The target was a minor capsid protein from Bacillaceae.

Target sequence: MRVMDLITFIRAEVPGQYYANKLPPTGEHVLASCASVTIHPGGTYDEWTGKREPSFQILVRGEPYGDPEAEARAYQIFSALQNRRDVQVGADSLSIIRPVGSAPFYIGADDNNQPIYSMNFNTIIRGGVL

Starting nanobody, numbered sequentially along the chain: QVQLQESGGGLVQPGGSLRLSCAASGDVSSIELMGWYRQSPGKQRELVATINPERGPYHVYSVKGRFTISRENAKNAWYLQMNSLKPEDTGVYYCHALSPGSPASWGQGTQVTVSS

Folding the sequences together gives this model.
């Protein structure tokens, strides 16, 4: 699963500014209010079915002291992705997207007092049979 | 699945008011989050307001104190009361609904134009 294909899928559900792998510094072309998507290959390979089980994390950042806005976006993304079944993400067919935990989690603010919310999902990618 | 339709857009003078309505049909009991987005010419679609059942309404800074989101208890309709309208509020307004396990639902959009 490619991170840019996953971003394309998420952005269609919840419009916004999304970046691969990390939250970039706020600047002329990068808003404080954004999100990052990181794929972790740390799922289990199922030898019986050929399934792959990557996980991914979304970090949602808000404006300095903008916790209500960041929280609202985090809940929208969480609601859009929880328990999705039979979805296409680029070349990959995901049988399920399942949340880790029941809600987005506040993890603190960065050095510029920009609040950050975290959410994590497990996926199951179908084996390469079409 | 949930189908959404907006109404209540139009042309209004600066300082005027409009009330947008979103009618929802289909599996409306599945809806977890209800909201409004807008798209100004040349810009991306942006959040305006949302209702979370547990956390209440949220309004973006640019509309707070001027716009109010509300909903029916049955989840079959929600509204955006738009007061003290400004030219920068001009755009297409979309209602938006999120149901766990389903794709996001969007209306077709309603045009709001604020000009003298």
């Amino acid at each position: 699963m490619r991170v840019m294909d996953l971003i394309t899928f998420i952005r269609a559900e919840v419009p916004g500014q999304y970046y691969a792998n990390k939250l970039p510094p706020t600047g002329e072309h990068v808003l404080a209010s954004c999100a990052s998507v990181t794929i972790h290959p740390g799922g289990t390979y199922d030898e019986w079915t050929g399934k792959r089980e990557p996980s991914f994390q979304i970090l949602v950042r808000g404006e300095p002291y903008g916790d209500p806005e960041a929280e609202a976006r985090a809940y929208q993304i969480f609601s859009a992705l929880q328990n999705r079944r039979d979805v296409q993400v680029g070349a990959d067919s995901l049988s399920i997207i399942r949340p880790v935990g029941s809600a987005p989690f506040y993890i603190g603010a960065d050095d510029n007092n920009q609040p950050i919310y975290s959410m994590n999902f497990n996926t199951i990618i179908r084996g390469g049979v079409l | 699945q949930v189908q959404l339709q907006e109404s209540g857009g139009g042309l209004v003078q600066p300082g005027g008011s409009l009330r947008l309505s979103c009618a929802a049909s289909g599996d409306v009991s599945s809806i977890e989050l209800m909201g409004w987005y807008r798209q100004s010419p040349g810009k991306q679609r942006e959040l305006v307001a949302t209702i979370n059942p547990e956390r209440g309404p949220y309004h973006v800074y640019s509309v707070k104190g001027r716009f109010t989101i509300s909903r029916e208890n049955a989840k079959n309709a929600w509204y955006l009361q738009m007061n003290s309208l400004k030219p920068e509020d001009t755009g297409v307004y979309y209602c938006h609904a999120l149901s766990p396990g389903s794709p996001a639902s969007w209306g077709q959009g309603t045009q709001v134009t604020v000009s003298s």

All structures were modelled, and computation rather than experiment decided whether a replacement strengthened binding, weakened it or left it alone.

With arginine in place of the nanobody's His96, in CDR3, predicted affinity fell steeply from that of the starting design, the initial reference. The histidine had hydrogen-bonded to the backbone of target Glu13, whereas the mutant could not be placed reliably on the target. Arginine was probably too long to reproduce that bond.

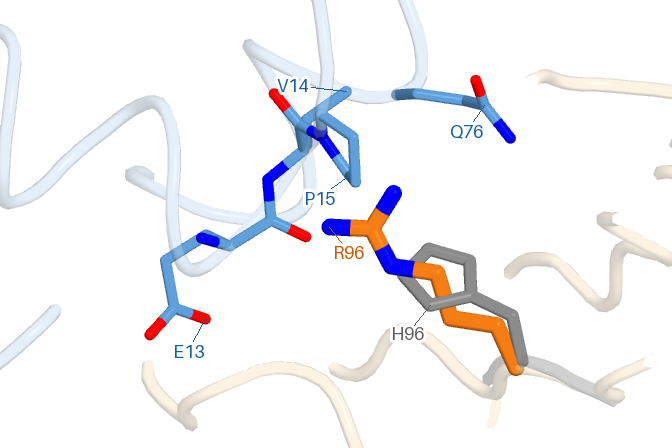
Arginine in place of His96, overlaid on the reference pose near target Glu13, Val14, Pro15 and Gln76, with the old side chain gray, the new one orange and the target blue. Dashes in these pictures mark polar contacts in a single prediction; only those that persist from model to model count as bonds in the text.

Arginine in place of Ser102, also in CDR3, raised predicted affinity, and this mutant became the reference. Both side chains only grazed target Glu13, Ala80 and Arg84, and the nanobody's Leu33 lost its packing against target Tyr75. The contacts did not explain the gain, although a general attraction to the acidic Glu13 was conceivable.

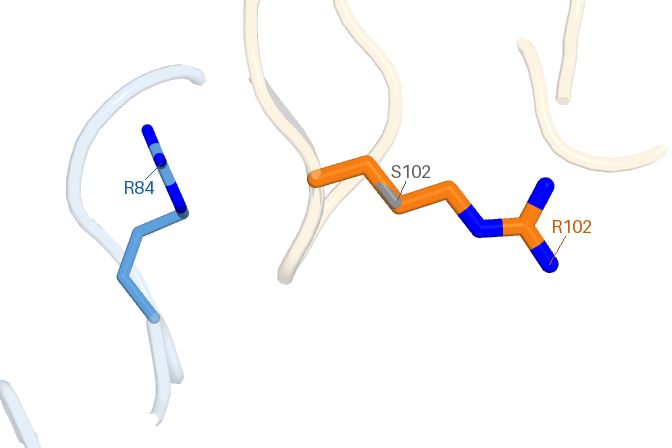
Arginine in place of Ser102, beside target Arg84.

Serine in place of Thr50, in CDR2, caused a large fall in predicted affinity. The threonine had only brushed target Ala72 and Gln76, yet the mutant had no dependable binding mode. Since serine retains the hydroxyl, the missing methyl group may have oriented it or supported neighboring side chains.

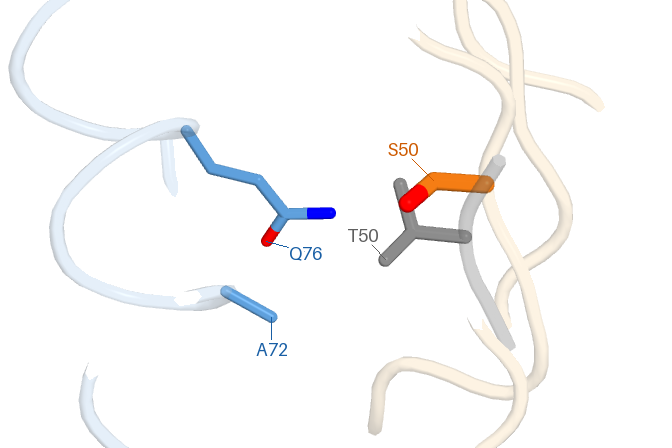
Serine in place of Thr50, near target Ala72 and Gln76.

A mutant with asparagine in place of both Tyr58 and Leu98, and glutamate in place of Arg102, fell far below the reference in predicted affinity. Tyr58, in CDR2, had lain against target Pro68, Glu69 and Ala72, and Leu98, in CDR3, against target Gln76, Ser79 and Ala80. No convincing complex emerged. Two packing side chains had become smaller and polar, and a charge near target Glu13 had turned negative, so no single cause could be assigned.

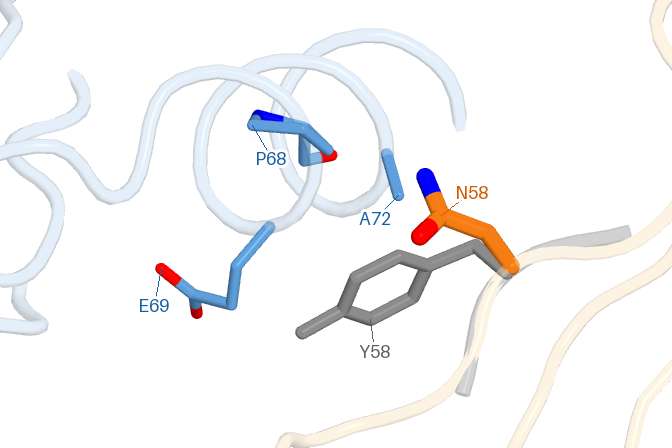
Asparagine in place of Tyr58, overlaid on the reference pose near target Pro68, Glu69 and Ala72.

Predicted affinity fell sharply with serine in place of Leu98 alone, and the mutant's position on the target was uncertain. Leucine had covered Gln76, Ser79 and Ala80 on the target's helix. The small, polar serine presumably left that surface unfilled.

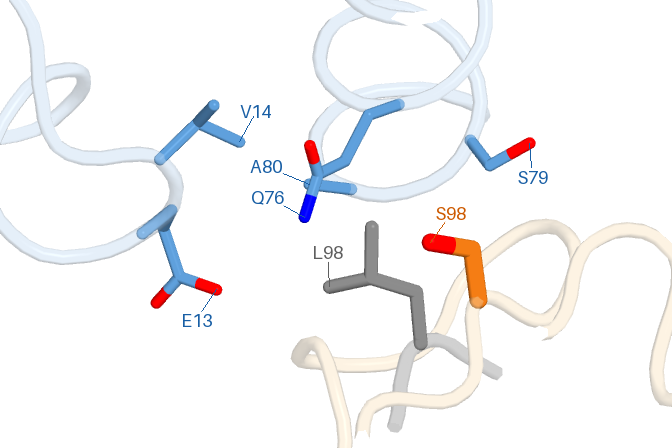
Serine in place of Leu98, among target Glu13, Val14, Gln76, Ser79 and Ala80.

Phenylalanine in place of Tyr58 brought a rise in predicted affinity and was carried forward, with Arg102, as the reference. The ring rested on target Pro68, Glu69 and Ala72 just as before. The hydroxyl thus appeared dispensable, and removing it may have avoided the cost of partly burying a polar group.

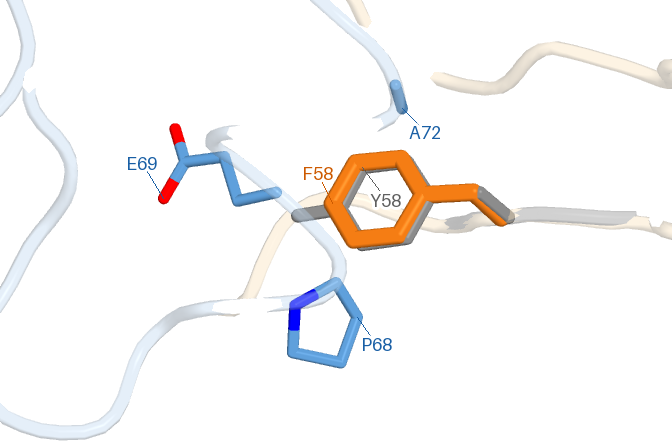
Phenylalanine in place of Tyr58, beside target Pro68, Glu69 and Ala72.

Asparagine in place of Leu33, in CDR1, left predicted affinity about level, and the reference stood. In this reference's model, leucine packed against target Tyr75, Gln76 and Ser79. Asparagine instead hydrogen-bonded to Gln76, which plausibly offset the lost packing.

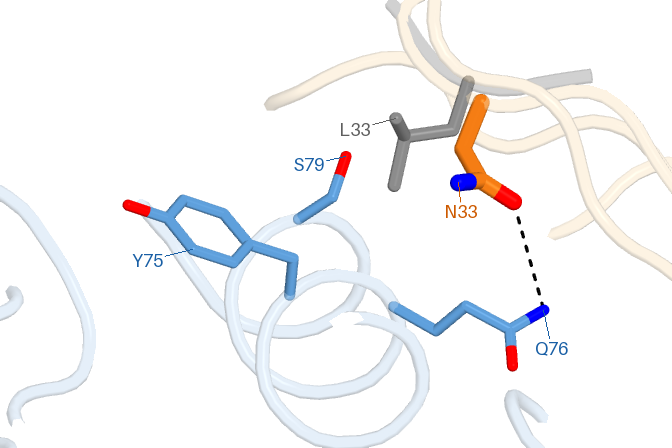
Asparagine in place of Leu33, near target Tyr75, Gln76 and Ser79.

When tyrosine was put in place of both Pro100 and Ala104, and alanine in place of Gly101, predicted affinity fell a long way. In the reference CDR3, Pro100 rested on target Gln82, Gly101 formed a backbone-to-backbone hydrogen bond with it, and Ala104 packed against target Glu13 and bonded to it through its own backbone. The mutant yielded no trustworthy pose. Added bulk or altered backbone preferences could have distorted the loop, but the replacements were not tested separately.

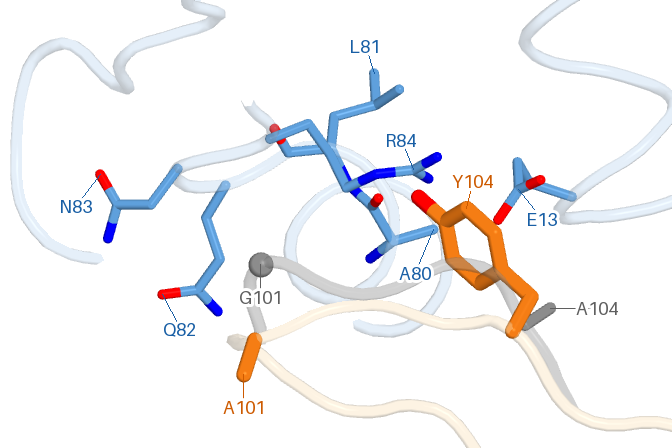
Tyrosine in place of Ala104 and alanine in place of Gly101, overlaid on the reference pose near target Glu13 and Ala80 through Arg84.

Arginine in place of Glu54, in CDR2, made little difference to predicted affinity and was not kept. Neither side chain held a lasting contact with the target, which probably explained why even a charge reversal was tolerated.

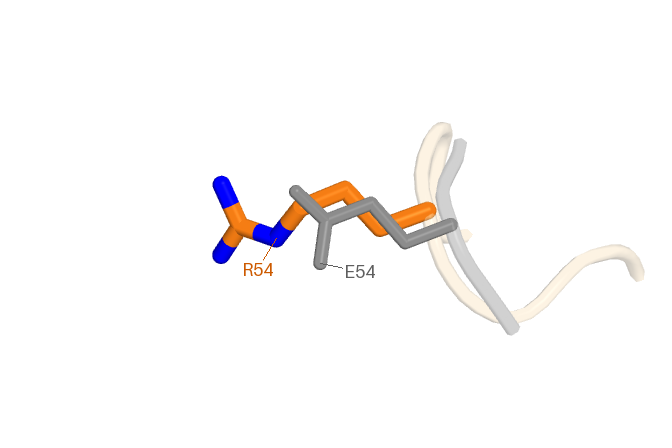
Arginine in place of Glu54, with no target residue close enough to draw.

With phenylalanine in place of Leu98, predicted affinity fell heavily. Leucine's fit against target Gln76, Ser79 and Ala80 gave way to an unresolved binding mode. Together with the serine mutant, this suggested that size and shape mattered here: a rigid aromatic ring was no substitute for the branched chain, despite being hydrophobic.

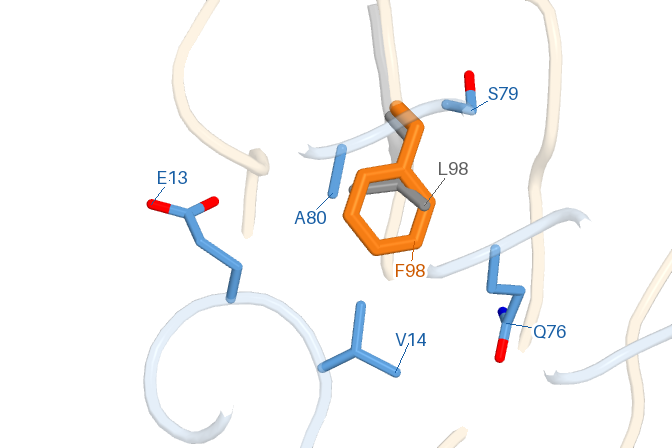
Phenylalanine in place of Leu98, among target Glu13, Val14, Gln76, Ser79 and Ala80.

Histidine in place of Asn52, leucine in place of Pro53 and valine in place of Phe58 together raised predicted affinity, and this CDR2 mutant became the reference. His52 packed against target Tyr75, which asparagine had hardly reached. Position 53 remained without steady contact, and Val58 retained only target Ala72. The nanobody's Val60 now met target Glu69, while its Leu33 left target Ser79. Its Arg55 gained a hydrogen bond to Tyr75 and kept its salt bridge to target Glu71, though it stopped packing there. Closer engagement of Tyr75 was a plausible source of the gain, but the replacements shared the credit.

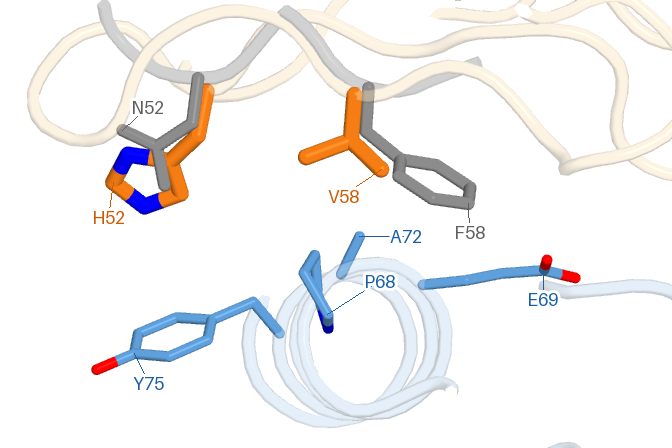
Valine in place of Phe58 and histidine in place of Asn52, with target Pro68, Glu69, Ala72 and Tyr75.

Restoring phenylalanine in place of Val58 held predicted affinity roughly steady, so valine stayed. The ring recovered target Pro68 and Glu69, displacing the nanobody's Val60 from the latter. Nanobody Leu47 and Arg55 gained packing on target Gln76 and Glu71, respectively. The two arrangements seemed equivalent, implying that the preceding gain owed more to His52, Leu53 or both.

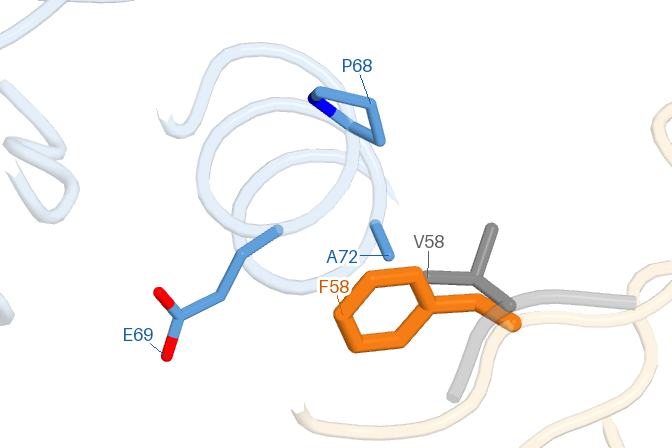
Phenylalanine in place of Val58, beside target Pro68, Glu69 and Ala72.

Predicted affinity was essentially unchanged by isoleucine in place of Val28, and the reference was retained. This CDR1 position had no persistent target contact with either residue, so the extra carbon apparently had nothing to engage.

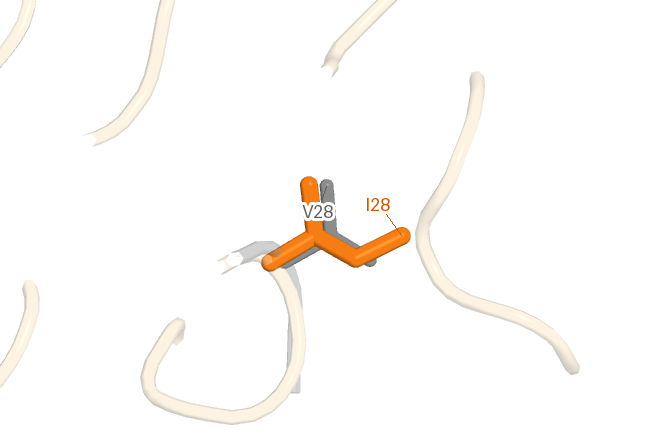
Isoleucine in place of Val28, with no target residue close enough to draw.

Leucine in place of His52 produced a large fall in predicted affinity. Leucine still packed against target Tyr75, but the nanobody's Arg55 lost both its salt bridge to target Glu71 and its hydrogen bond to Tyr75, and its Val58 left target Ala72. New packing by nanobody Leu33, Leu47 and Tyr61, on target Tyr75, Gln76 and Pro68 respectively, did not compensate. A polar residue at 52, whether histidine or the original asparagine, may have helped keep Arg55 in position.

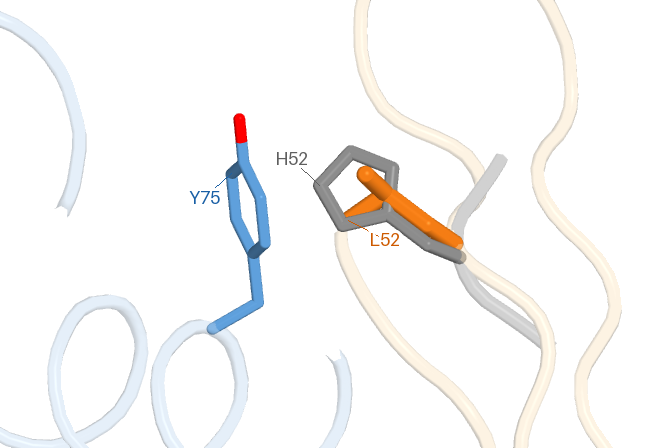
Leucine in place of His52, beside target Tyr75.

Threonine in place of Pro103, in CDR3, neither raised nor lowered predicted affinity appreciably and was not adopted. Proline had packed against target Arg84, and threonine hydrogen-bonded to it instead, apparently an even trade.

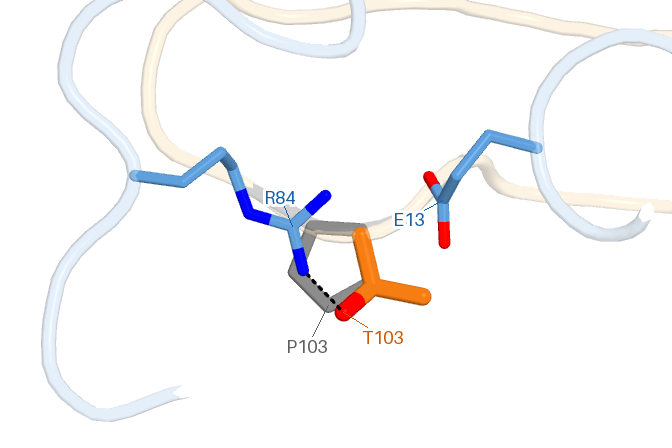
Threonine in place of Pro103, near target Glu13 and Arg84.

With methionine in place of Leu33, arginine in place of Leu98 and leucine in place of Pro100, predicted affinity fell markedly. Met33 added target Tyr75 to its Gln76 contact, and Leu100 still rested on target Gln82. Arg98 kept target Ser79 and Ala80 but left Gln76, forming a salt bridge with target Glu13 and a hydrogen bond to its backbone. Meanwhile, the nanobody's His96 lost its own bond to that backbone, and its Glu32 and Gly101 lost theirs to Gln82. The new salt bridge seemed a poor exchange for these bonds, though no replacement could be blamed individually.

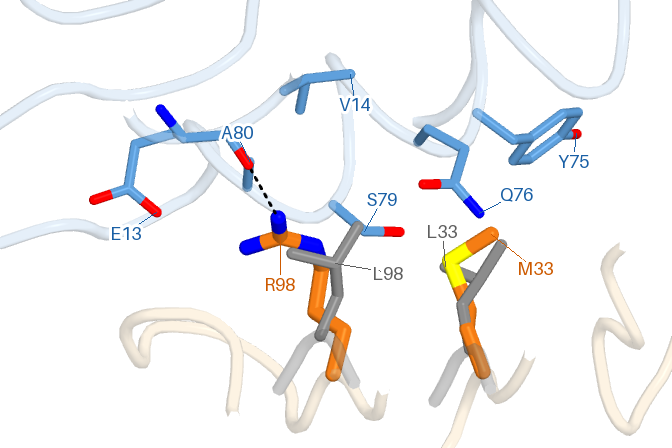
Arginine in place of Leu98 and methionine in place of Leu33, with target Glu13, Val14, Tyr75, Gln76, Ser79 and Ala80.

The best design overall carried His52, Leu53, Val58 and Arg102. Its predicted affinity was far above that of the starting nanobody, and its interface was modelled with confidence.

Final sequence: QVQLQESGGGLVQPGGSLRLSCAASGDVSSIELMGWYRQSPGKQRELVATIHLERGPVHVYSVKGRFTISRENAKNAWYLQMNSLKPEDTGVYYCHALSPGRPASWGQGTQVTVSS

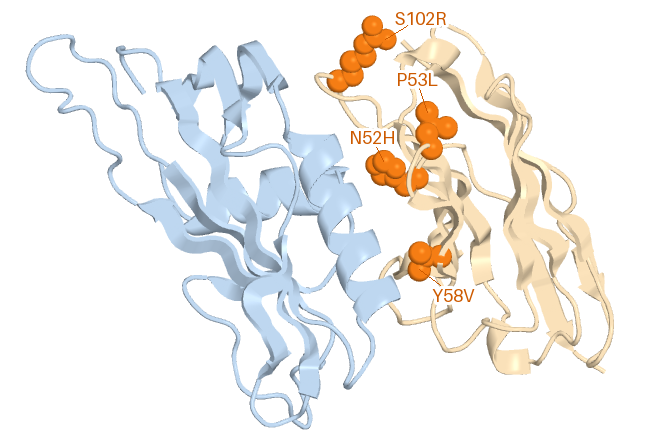
The whole final complex, with the target pale blue, the nanobody pale orange and the side chains that differ from the start as orange spheres.

The predictions favored a nanobody that covered the target's helix from Pro68 to Ala80 and held its Glu13 and Gln82 through CDR3. That meant leucine at 98, histidine at 96 and the native Pro100, Gly101 and Ala104, although these three were only implicated in combined mutants. Arginine was preferred to serine at 102. In CDR2, the preferred residues were Thr50, hydrogen-bonded to target Gln76 in the final model, His52 against target Tyr75, and a nonpolar valine or phenylalanine at 58 over target Ala72.

Several contacts persisted without being tested directly: nanobody Arg55 paired with target Glu71, Glu32 bonded to target Ser79, and framework Tyr37, Arg45 and Trp106 packed around target Pro15. Nanobody positions 33 and 103 accepted either packing or hydrogen bonding, while 28 and 54 were indifferent to the replacements tried. The predictions argued against shrinking or enlarging Leu98, lengthening His96, trimming Thr50, putting leucine at 52, or gaining new contacts at the expense of the existing bonds to target Glu13, Glu71 and Gln82.